# Nanobody substitutions at a mixed polar and nonpolar site on a DUF1573 protein

The site on this DUF1573 domain-containing protein from Bacteroidota poses a problem of mixed chemistry. Its strands and loops set acidic and basic side chains beside nonpolar ones, so a binder must cover hydrophobic surface without stranding the polar groups it buries. All structures and binding effects described here are computed, and none is measured.

Target sequence: MKHFWLRSFTWPLLLFFAIHTDGALVRWTNGTEHDFGELRLGRTAVHRFVFENTTSEPIVLQTVRTECGCTVADWSEEPIRPQQKSEVVIEFHADQSGYFRKKIKVYFDRQRRAELLWISGTVQ

Starting nanobody (VHH): QVQLVETGGGLVQPGGSLRLSCAASGFTFGTASMGWARQVPGKGLEWVSYILFSGYIYYQDSVKGRFTISRDNAKSTVYLQMNSLKPEDTAVYYCATRYYSGSSGETRTSWGQGTQVTVSS

Computed backbone of the complex, before any changes:
Amino acid sequence: MKHFWLRSFTWPLLLFFAIHTDGALVRWTNGTEHDFGELRLGRTAVHRFVFENTTSEPIVLQTVRTECGCTVADWSEEPIRPQQKSEVVIEFHADQSGYFRKKIKVYFDRQRRAELLWISGTVQ
Amino acid sequence: QVQLVETGGGLVQPGGSLRLSCAASGFTFGTASMGWARQVPGKGLEWVSYILFSGYIYYQDSVKGRFTISRDNAKSTVYLQMNSLKPEDTAVYYCATRYYSGSSGETRTSWGQGTQVTVSS
Repeated sequence: MKHFWLRSFTWPLLLFFAIHTDGALVRWTNGTEHDFGELRLGRTAVHRFVFENTTSEPIVLQTVRTECGCTVADWSEEPIRPQQKSEVVIEFHADQSGYFRKKIKVYFDRQRRAELLWISGTVQ
Repeated sequence: QVQLVETGGGLVQPGGSLRLSCAASGFTFGTASMGWARQVPGKGLEWVSYILFSGYIYYQDSVKGRFTISRDNAKSTVYLQMNSLKPEDTAVYYCATRYYSGSSGETRTSWGQGTQVTVSS
């Protein structure tokens, strides 16, 4: 079975638009870094990164890549209209003690490079 | 292995109700996003509803107010309650999941085999 989770239903018009832009695709309204501070070993911690579409065209968040199974992400695949906001929800599982700093790569349909987000903290 | 097993389809009269269930196994259900798509005769595959593990819920406009998606993480099951059914709801309904498989930090998608829903007098 071909892989078609949400992509085939929402995208034919956007896939046909080639946009060359040097400006920012999105603005991360509450920053691109989050420090959970001190977490107890075994805790699940949650943070929401909020972004706004700063272009004149609809965009779609295609996928989010994390560094490990300790970090999972959730997002809507609905098109985000110009000036509309959406979010990336991060769930972190504090399963190893010590300091951590984890990168999160967010991929949009109109930009080859990932947007980078960071989470950090110390598990005790 | 990932498995999604749909049940609850069948034949129902216009205005009737059905409840679809999708039992899932082979992945961590509590951090997976779950959904229902349908194949309507003469049309392509379309999303009906999905429920993200963060709590966000989507419904397509034609089913809002009539269909309700829900999940039971303890039973690894997602449901679609379908009320006020119309002939245009006739389709094969597929359960789907988007989940992180672990080591690569990438998602995978899996689909069930589908269950037929027929709304006819």

Numbering is sequential along each chain, not by an antibody scheme. Substitutions are always in the binder, and target residues are marked as such. The starting design is the first running best.

## 1. F53->M + G105->A

The F53->M + G105->A variant is predicted to bind far more weakly than the running best. In CDR2, F53 originally lies against target V72, A73, D74 and E91, while G105 in CDR3 forms a backbone hydrogen bond with target T66. The variant has no reliable pose, so neither substitution can be singled out.

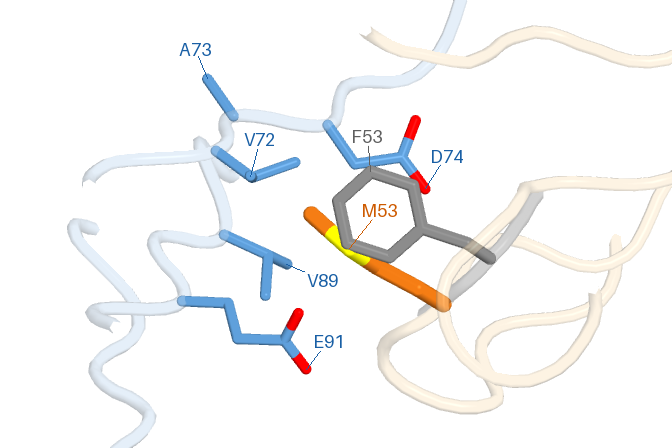
F53->M near target V72, A73, D74, V89 and E91, with the old side chain gray, the new one orange and target residues blue. These views use one predicted model apiece and draw its polar contacts as dashes; some don't hold up in repeat predictions, and the text doesn't count them.

## 2. Y56->H + T109->D

The expectation is that Y56->H + T109->D weakens binding greatly. Y56 in CDR2 touches target S76 and hydrogen-bonds to target E78, and T109 in CDR3 rests on target W5. The variant cannot be placed with confidence, though an added carboxylate may be unwelcome near an acidic site.

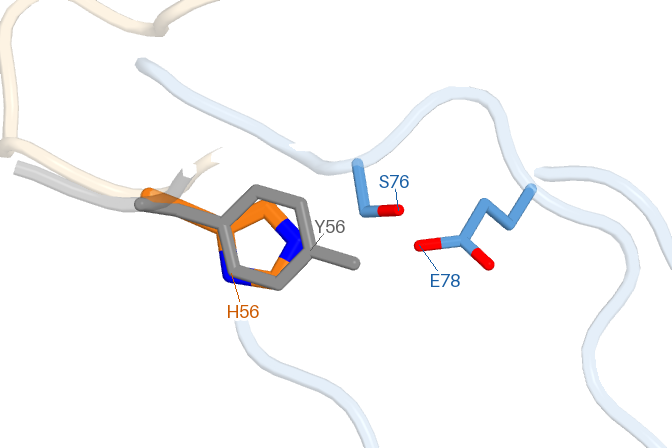
Y56->H near target S76 and E78.

## 3. T31->S + Y99->R

Were the binder to take on T31->S + Y99->R, the predicted result would be a large loss of binding. Serine lacks the methyl group of T31, a CDR1 residue touching target V72. Y99 in CDR3 has no lasting target contact but might support its loop. With the new pose uncertain, the cause stays open.

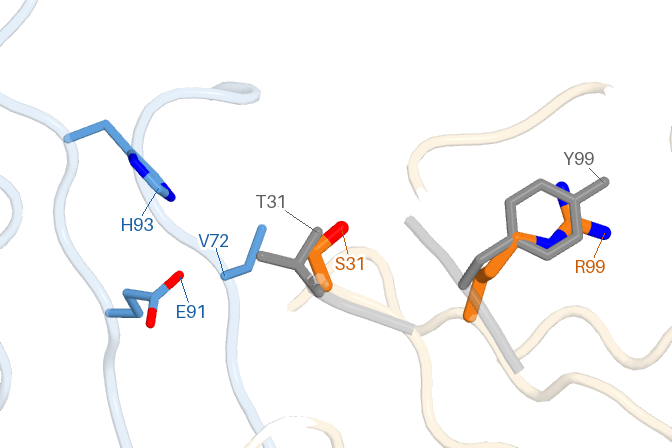
T31->S + Y99->R laid onto the earlier design's pose, with target V72, E91 and H93.

## 4. S54->T + S104->Q

With S54->T + S104->Q, the complex is expected to form far less readily. S54 in CDR2 hydrogen-bonds to target D74 through backbone and side chain and sits against target V89, whereas S104 in CDR3 only grazes target T66. No dependable pose emerges, but threonine's extra methyl could crowd the fit at D74.

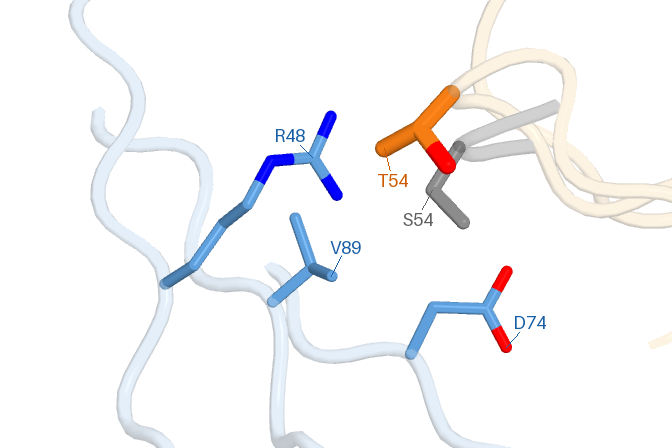
S54->T near target R48, D74 and V89.

## 5. L52->V + F53->N

Judged against the running best, L52->V + F53->N confers diminished binding in the model. These CDR2 residues leave the patch spanning target V72 to W75, and both meet target E91 instead. In the shifted pose, Y100 in CDR3 trades target V64 and V72 for target E67. Losing the F53 ring plausibly lets the binder slide.

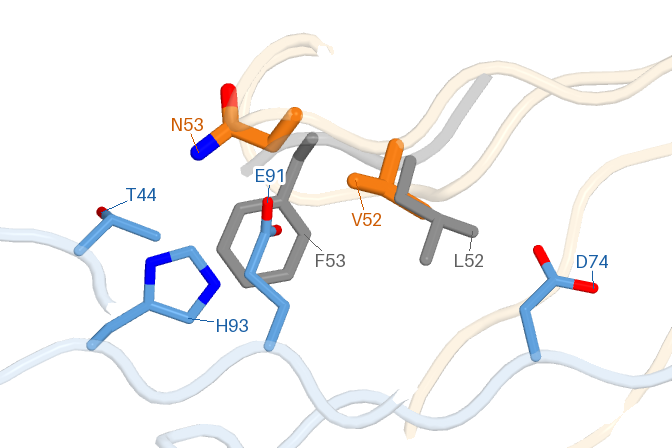
L52->V + F53->N, with the old binder laid onto the new pose, near target T44, D74, E91 and H93.

## 6. E106->A + T109->I

The E106->A + T109->I variant is a stronger predicted binder than the running best, and replaces it. A106 in CDR3 gives up the glutamate's salt bridge with target R65, and I109 does not keep the contact with target W5. The pose shifts, and binder Y50 gains a hydrogen bond to the backbone of target E77. The local losses do not explain the improvement, which may come from this repositioning.

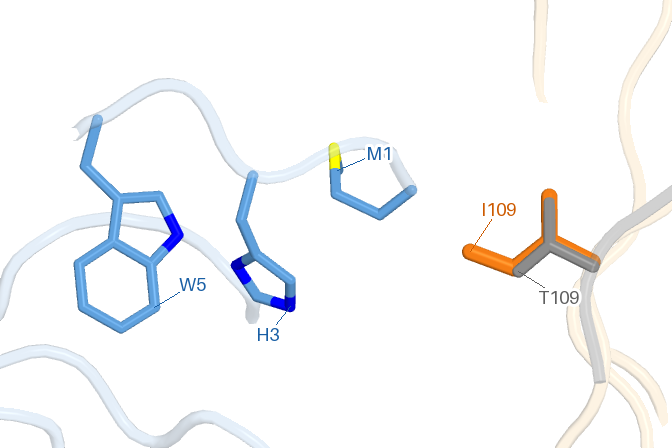
T109->I near target M1, H3 and W5.

## 7. S33->R + I109->Y

The prediction is that S33->R + I109->Y strengthens binding, and both substitutions are carried forward. In CDR1, the serine's hydrogen bond to target D74 gives way to an arginine salt bridge with target E77. Y109 brushes target Q62 and E77, where isoleucine had no steady partner. A long cationic side chain suits this acidic loop, although its contribution is not isolated.

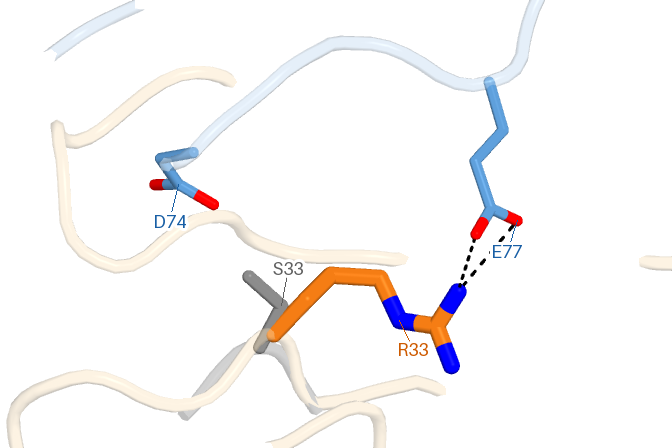
S33->R near target D74 and E77.

## 8. L52->G + T107->V

Were the binder to adopt L52->G + T107->V, the computed result would be improved binding, so this design becomes the running best. G52 gives up most of the leucine's contact with target D74 and W75. V107 in CDR3 stays against target W75, with a methyl in place of a hydroxyl, which may better suit the indole. Binder Y50 moves its hydrogen bonding from target S76 and E77 to E78, perhaps using the room that glycine leaves.

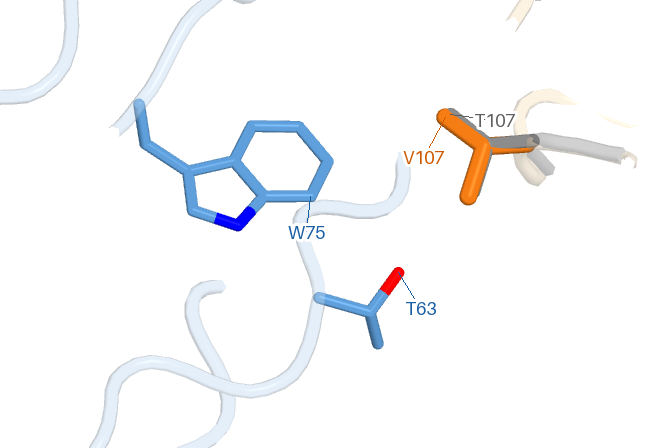
T107->V near target T63 and W75.

## 9. S104->I + Y109->T

With S104->I + Y109->T, the complex is predicted to form much less readily. In the running best, Y109 now hydrogen-bonds to target E77, which the shorter threonine does not reach. I104, like the serine, only skims the target loop around T66. Binder Y50 also loses target E78, and V107 loses target W75, suggesting a wider loosening.

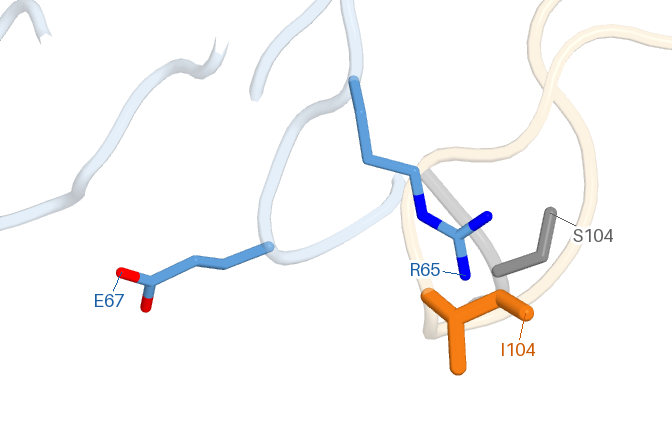
S104->I near target R65 and E67.

## 10. Y56->S + A106->E

Relative to the running best, Y56->S + A106->E confers essentially no change in predicted binding, and is not retained. S56 loses the ring's contact with target W75 and S76, while E106 restores the salt bridge with target R65. The effects may cancel, or both may be small.

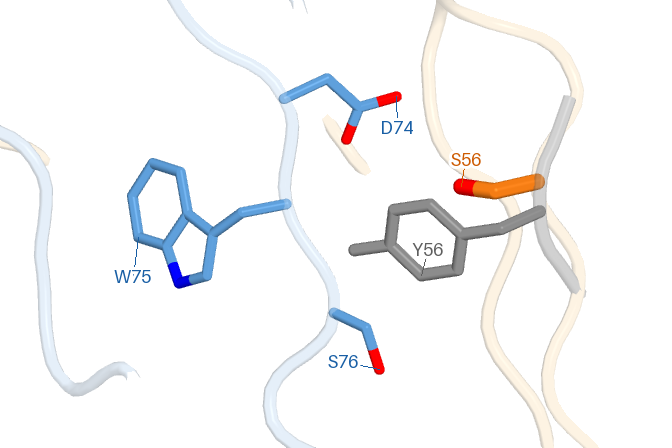
Y56->S near target D74, W75 and S76.

## 11. S54->N + Y100->K

The S54->N + Y100->K variant is modelled as a far weaker binder than the running best. Besides altering the serine at target D74, it removes a tyrosine that hydrogen-bonds to the backbone of target V64 and covers target T66, V72, A73 and W75. Lysine is probably a poor stand-in on this largely nonpolar surface, but no trustworthy pose is available to show it.

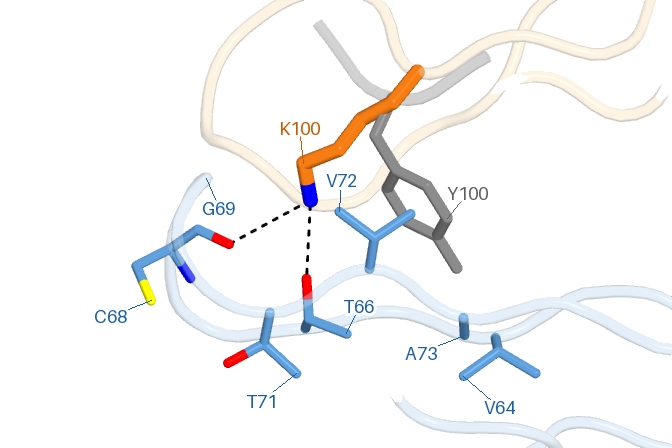
Y100->K near target V64, T66, C68, G69, T71, V72 and A73.

## 12. R98->N + G105->L

The expectation is that R98->N + G105->L weakens binding sharply. R98 in CDR3 forms salt bridges with target D74 and E77 and engages the ring and backbone of target W75, and the short, neutral asparagine keeps none of this. L105 loses the backbone bond to target T66. Binder R33 takes up D74 and the W75 backbone, apparently without making good the loss.

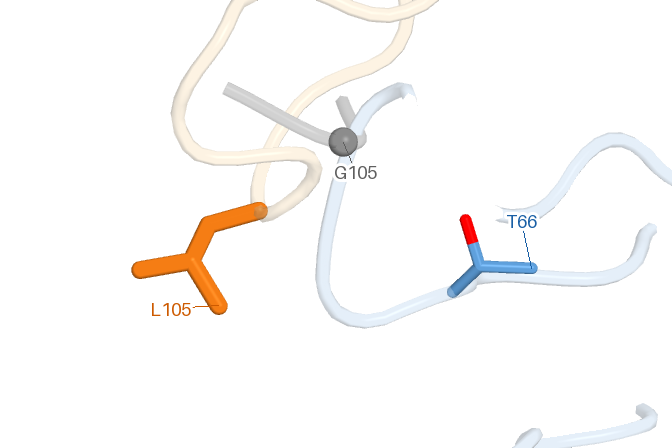
G105->L near target T66, with the old binder laid onto the new pose.

## 13. Y100->F + G102->E

Were the binder to take on Y100->F + G102->E, the predicted result would be a large drop in binding. F100 covers the same surface as tyrosine but cannot hydrogen-bond to the backbone of target V64. E102 in CDR3 gains a backbone bond with target G69, which glycine only grazed. The missing hydroxyl may be costly, as may a new negative charge or a stiffer loop.

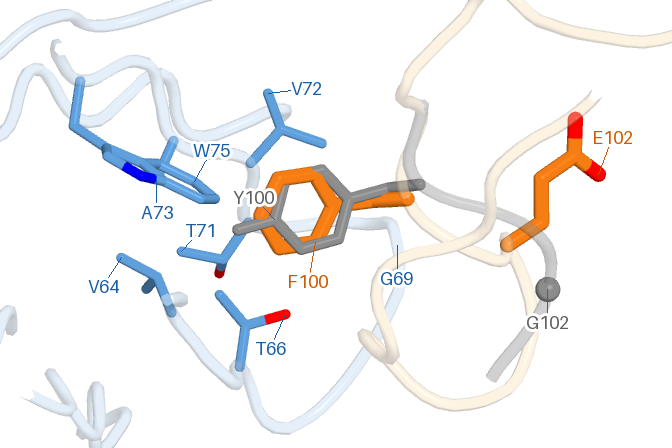
Y100->F + G102->E near target V64, T66, G69, T71, V72, A73 and W75.

## 14. Y100->G + G105->S

With Y100->G + G105->S, the complex is expected to form far less readily. Neither new residue holds the target, so the contacts with target V64, T66, V72 and A73 made from these positions vanish, and binder V107 leaves target W75. Without the tyrosine ring, CDR3 plausibly loses its footing.

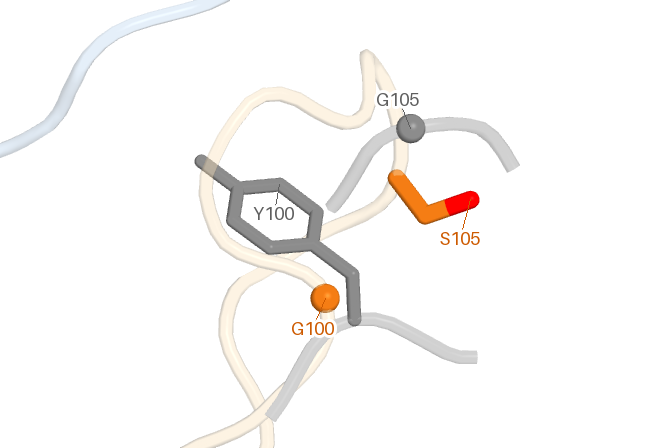
Y100->G + G105->S, with the old binder laid onto the new pose and no target residue close enough to draw.

## 15. F53->I + Y109->F

Judged against the running best, F53->I + Y109->F confers greatly diminished predicted binding. I53 keeps the backbone bond to target D74 and touches target V89, but no longer covers target V72 and A73. F109 lacks the hydroxyl that bonds to target E77. Both substitutions preserve hydrophobic character, so ring shape, the hydroxyl or both seem to matter.

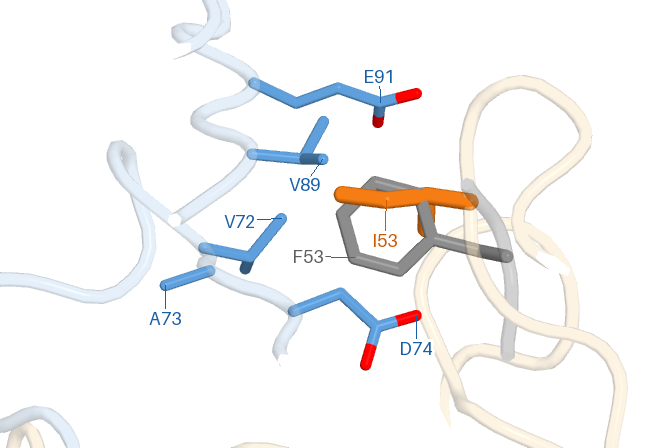
F53->I near target V72, A73, D74, V89 and E91.

## 16. T31->R + R98->N

The T31->R + R98->N variant is computed to bind far more weakly than the running best. In a shifted pose, R31 leaves target V72 to hydrogen-bond with target H93, and N98 touches only target W5. Binder R33 again takes up target D74, while Y100 and V107 lose target W75. The resemblance to design 12 points to the loss of R98 as a shared cause.

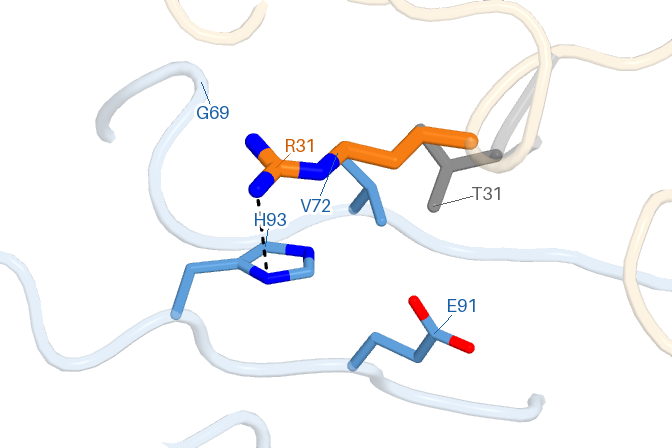
T31->R near target G69, V72, E91 and H93, with the old binder laid onto the new pose.

## 17. S104->Q + G105->S

The prediction is that S104->Q + G105->S leaves binding about unchanged, and the running best stands. Q104 makes no lasting contact, while S105 keeps the backbone bond with target T66 and adds hydrogen bonds to target R65 and T66. Since this pair is tolerated, S54->T and Y100->G become the likelier causes of the losses in designs 4 and 14.

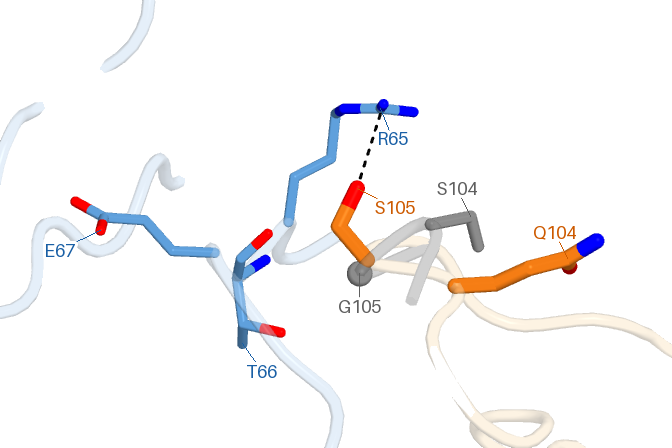
S104->Q + G105->S near target R65, T66 and E67.

## 18. Y56->S + Y100->R

Were the binder to adopt Y56->S + Y100->R, the modelled result would be a large loss of binding. S56 again leaves target W75 and S76. R100 hydrogen-bonds to target T66, C68 and T71 but abandons target V64, A73 and W75, and binder G105 loses its bond to T66. Because Y56->S is tolerated in design 10, albeit alongside A106->E, the arginine is the more probable cause.

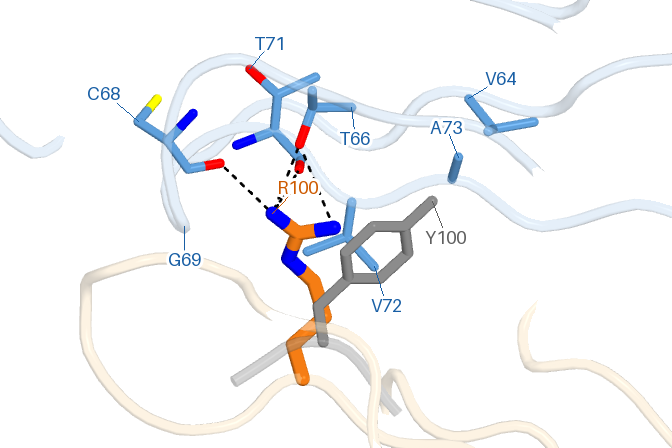
Y100->R near target V64, T66, C68, G69, T71, V72 and A73.

## The final design and what the target favors

The best overall is design 8, which carries S33->R + L52->G + E106->A + T107->V + T109->Y. It has a confidently modelled interface and is predicted to bind far better than the start.

Final nanobody: QVQLVETGGGLVQPGGSLRLSCAASGFTFGTARMGWARQVPGKGLEWVSYIGFSGYIYYQDSVKGRFTISRDNAKSTVYLQMNSLKPEDTAVYYCATRYYSGSSGAVRYSWGQGTQVTVSS

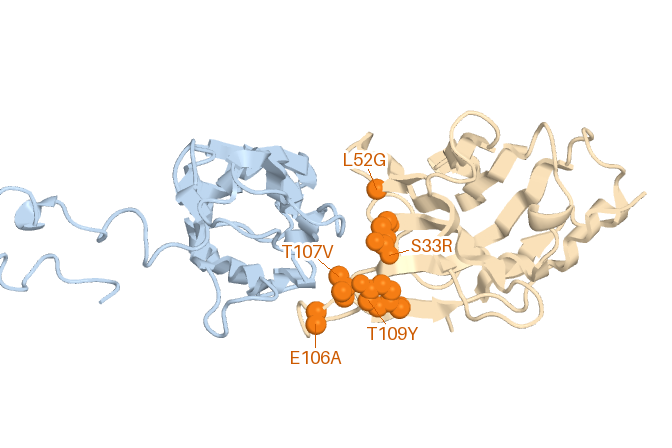
The final complex, with the target pale blue, the binder pale orange and side chains that differ from the start as orange spheres.

The predictions favor a binder that pairs the target's acids with arginines and hydroxyls and covers the neighboring surface with aromatic rings. Binder R98 bridges target D74 and E77, supported by R33 and Y109 at E77, a small S54 at D74 and Y50 at E78. Binder F53 and Y100 cover target V72 and A73, with the tyrosine also bonding to the V64 backbone. Beside them, T31 meets target V72 and a nonpolar V107 meets target W75.

Binder position 52 needs no side chain, position 106 need not pair with target R65, and glycine or serine at 105 can keep the backbone bond to target T66. The predictions disfavor removing the charge at 98, replacing the ring at 53, enlarging 54, or exchanging the tyrosines at 100 and 109, even for phenylalanine. Because every design changes a pair of residues, these preferences remain inferences, best supported where a loss recurs with different partners.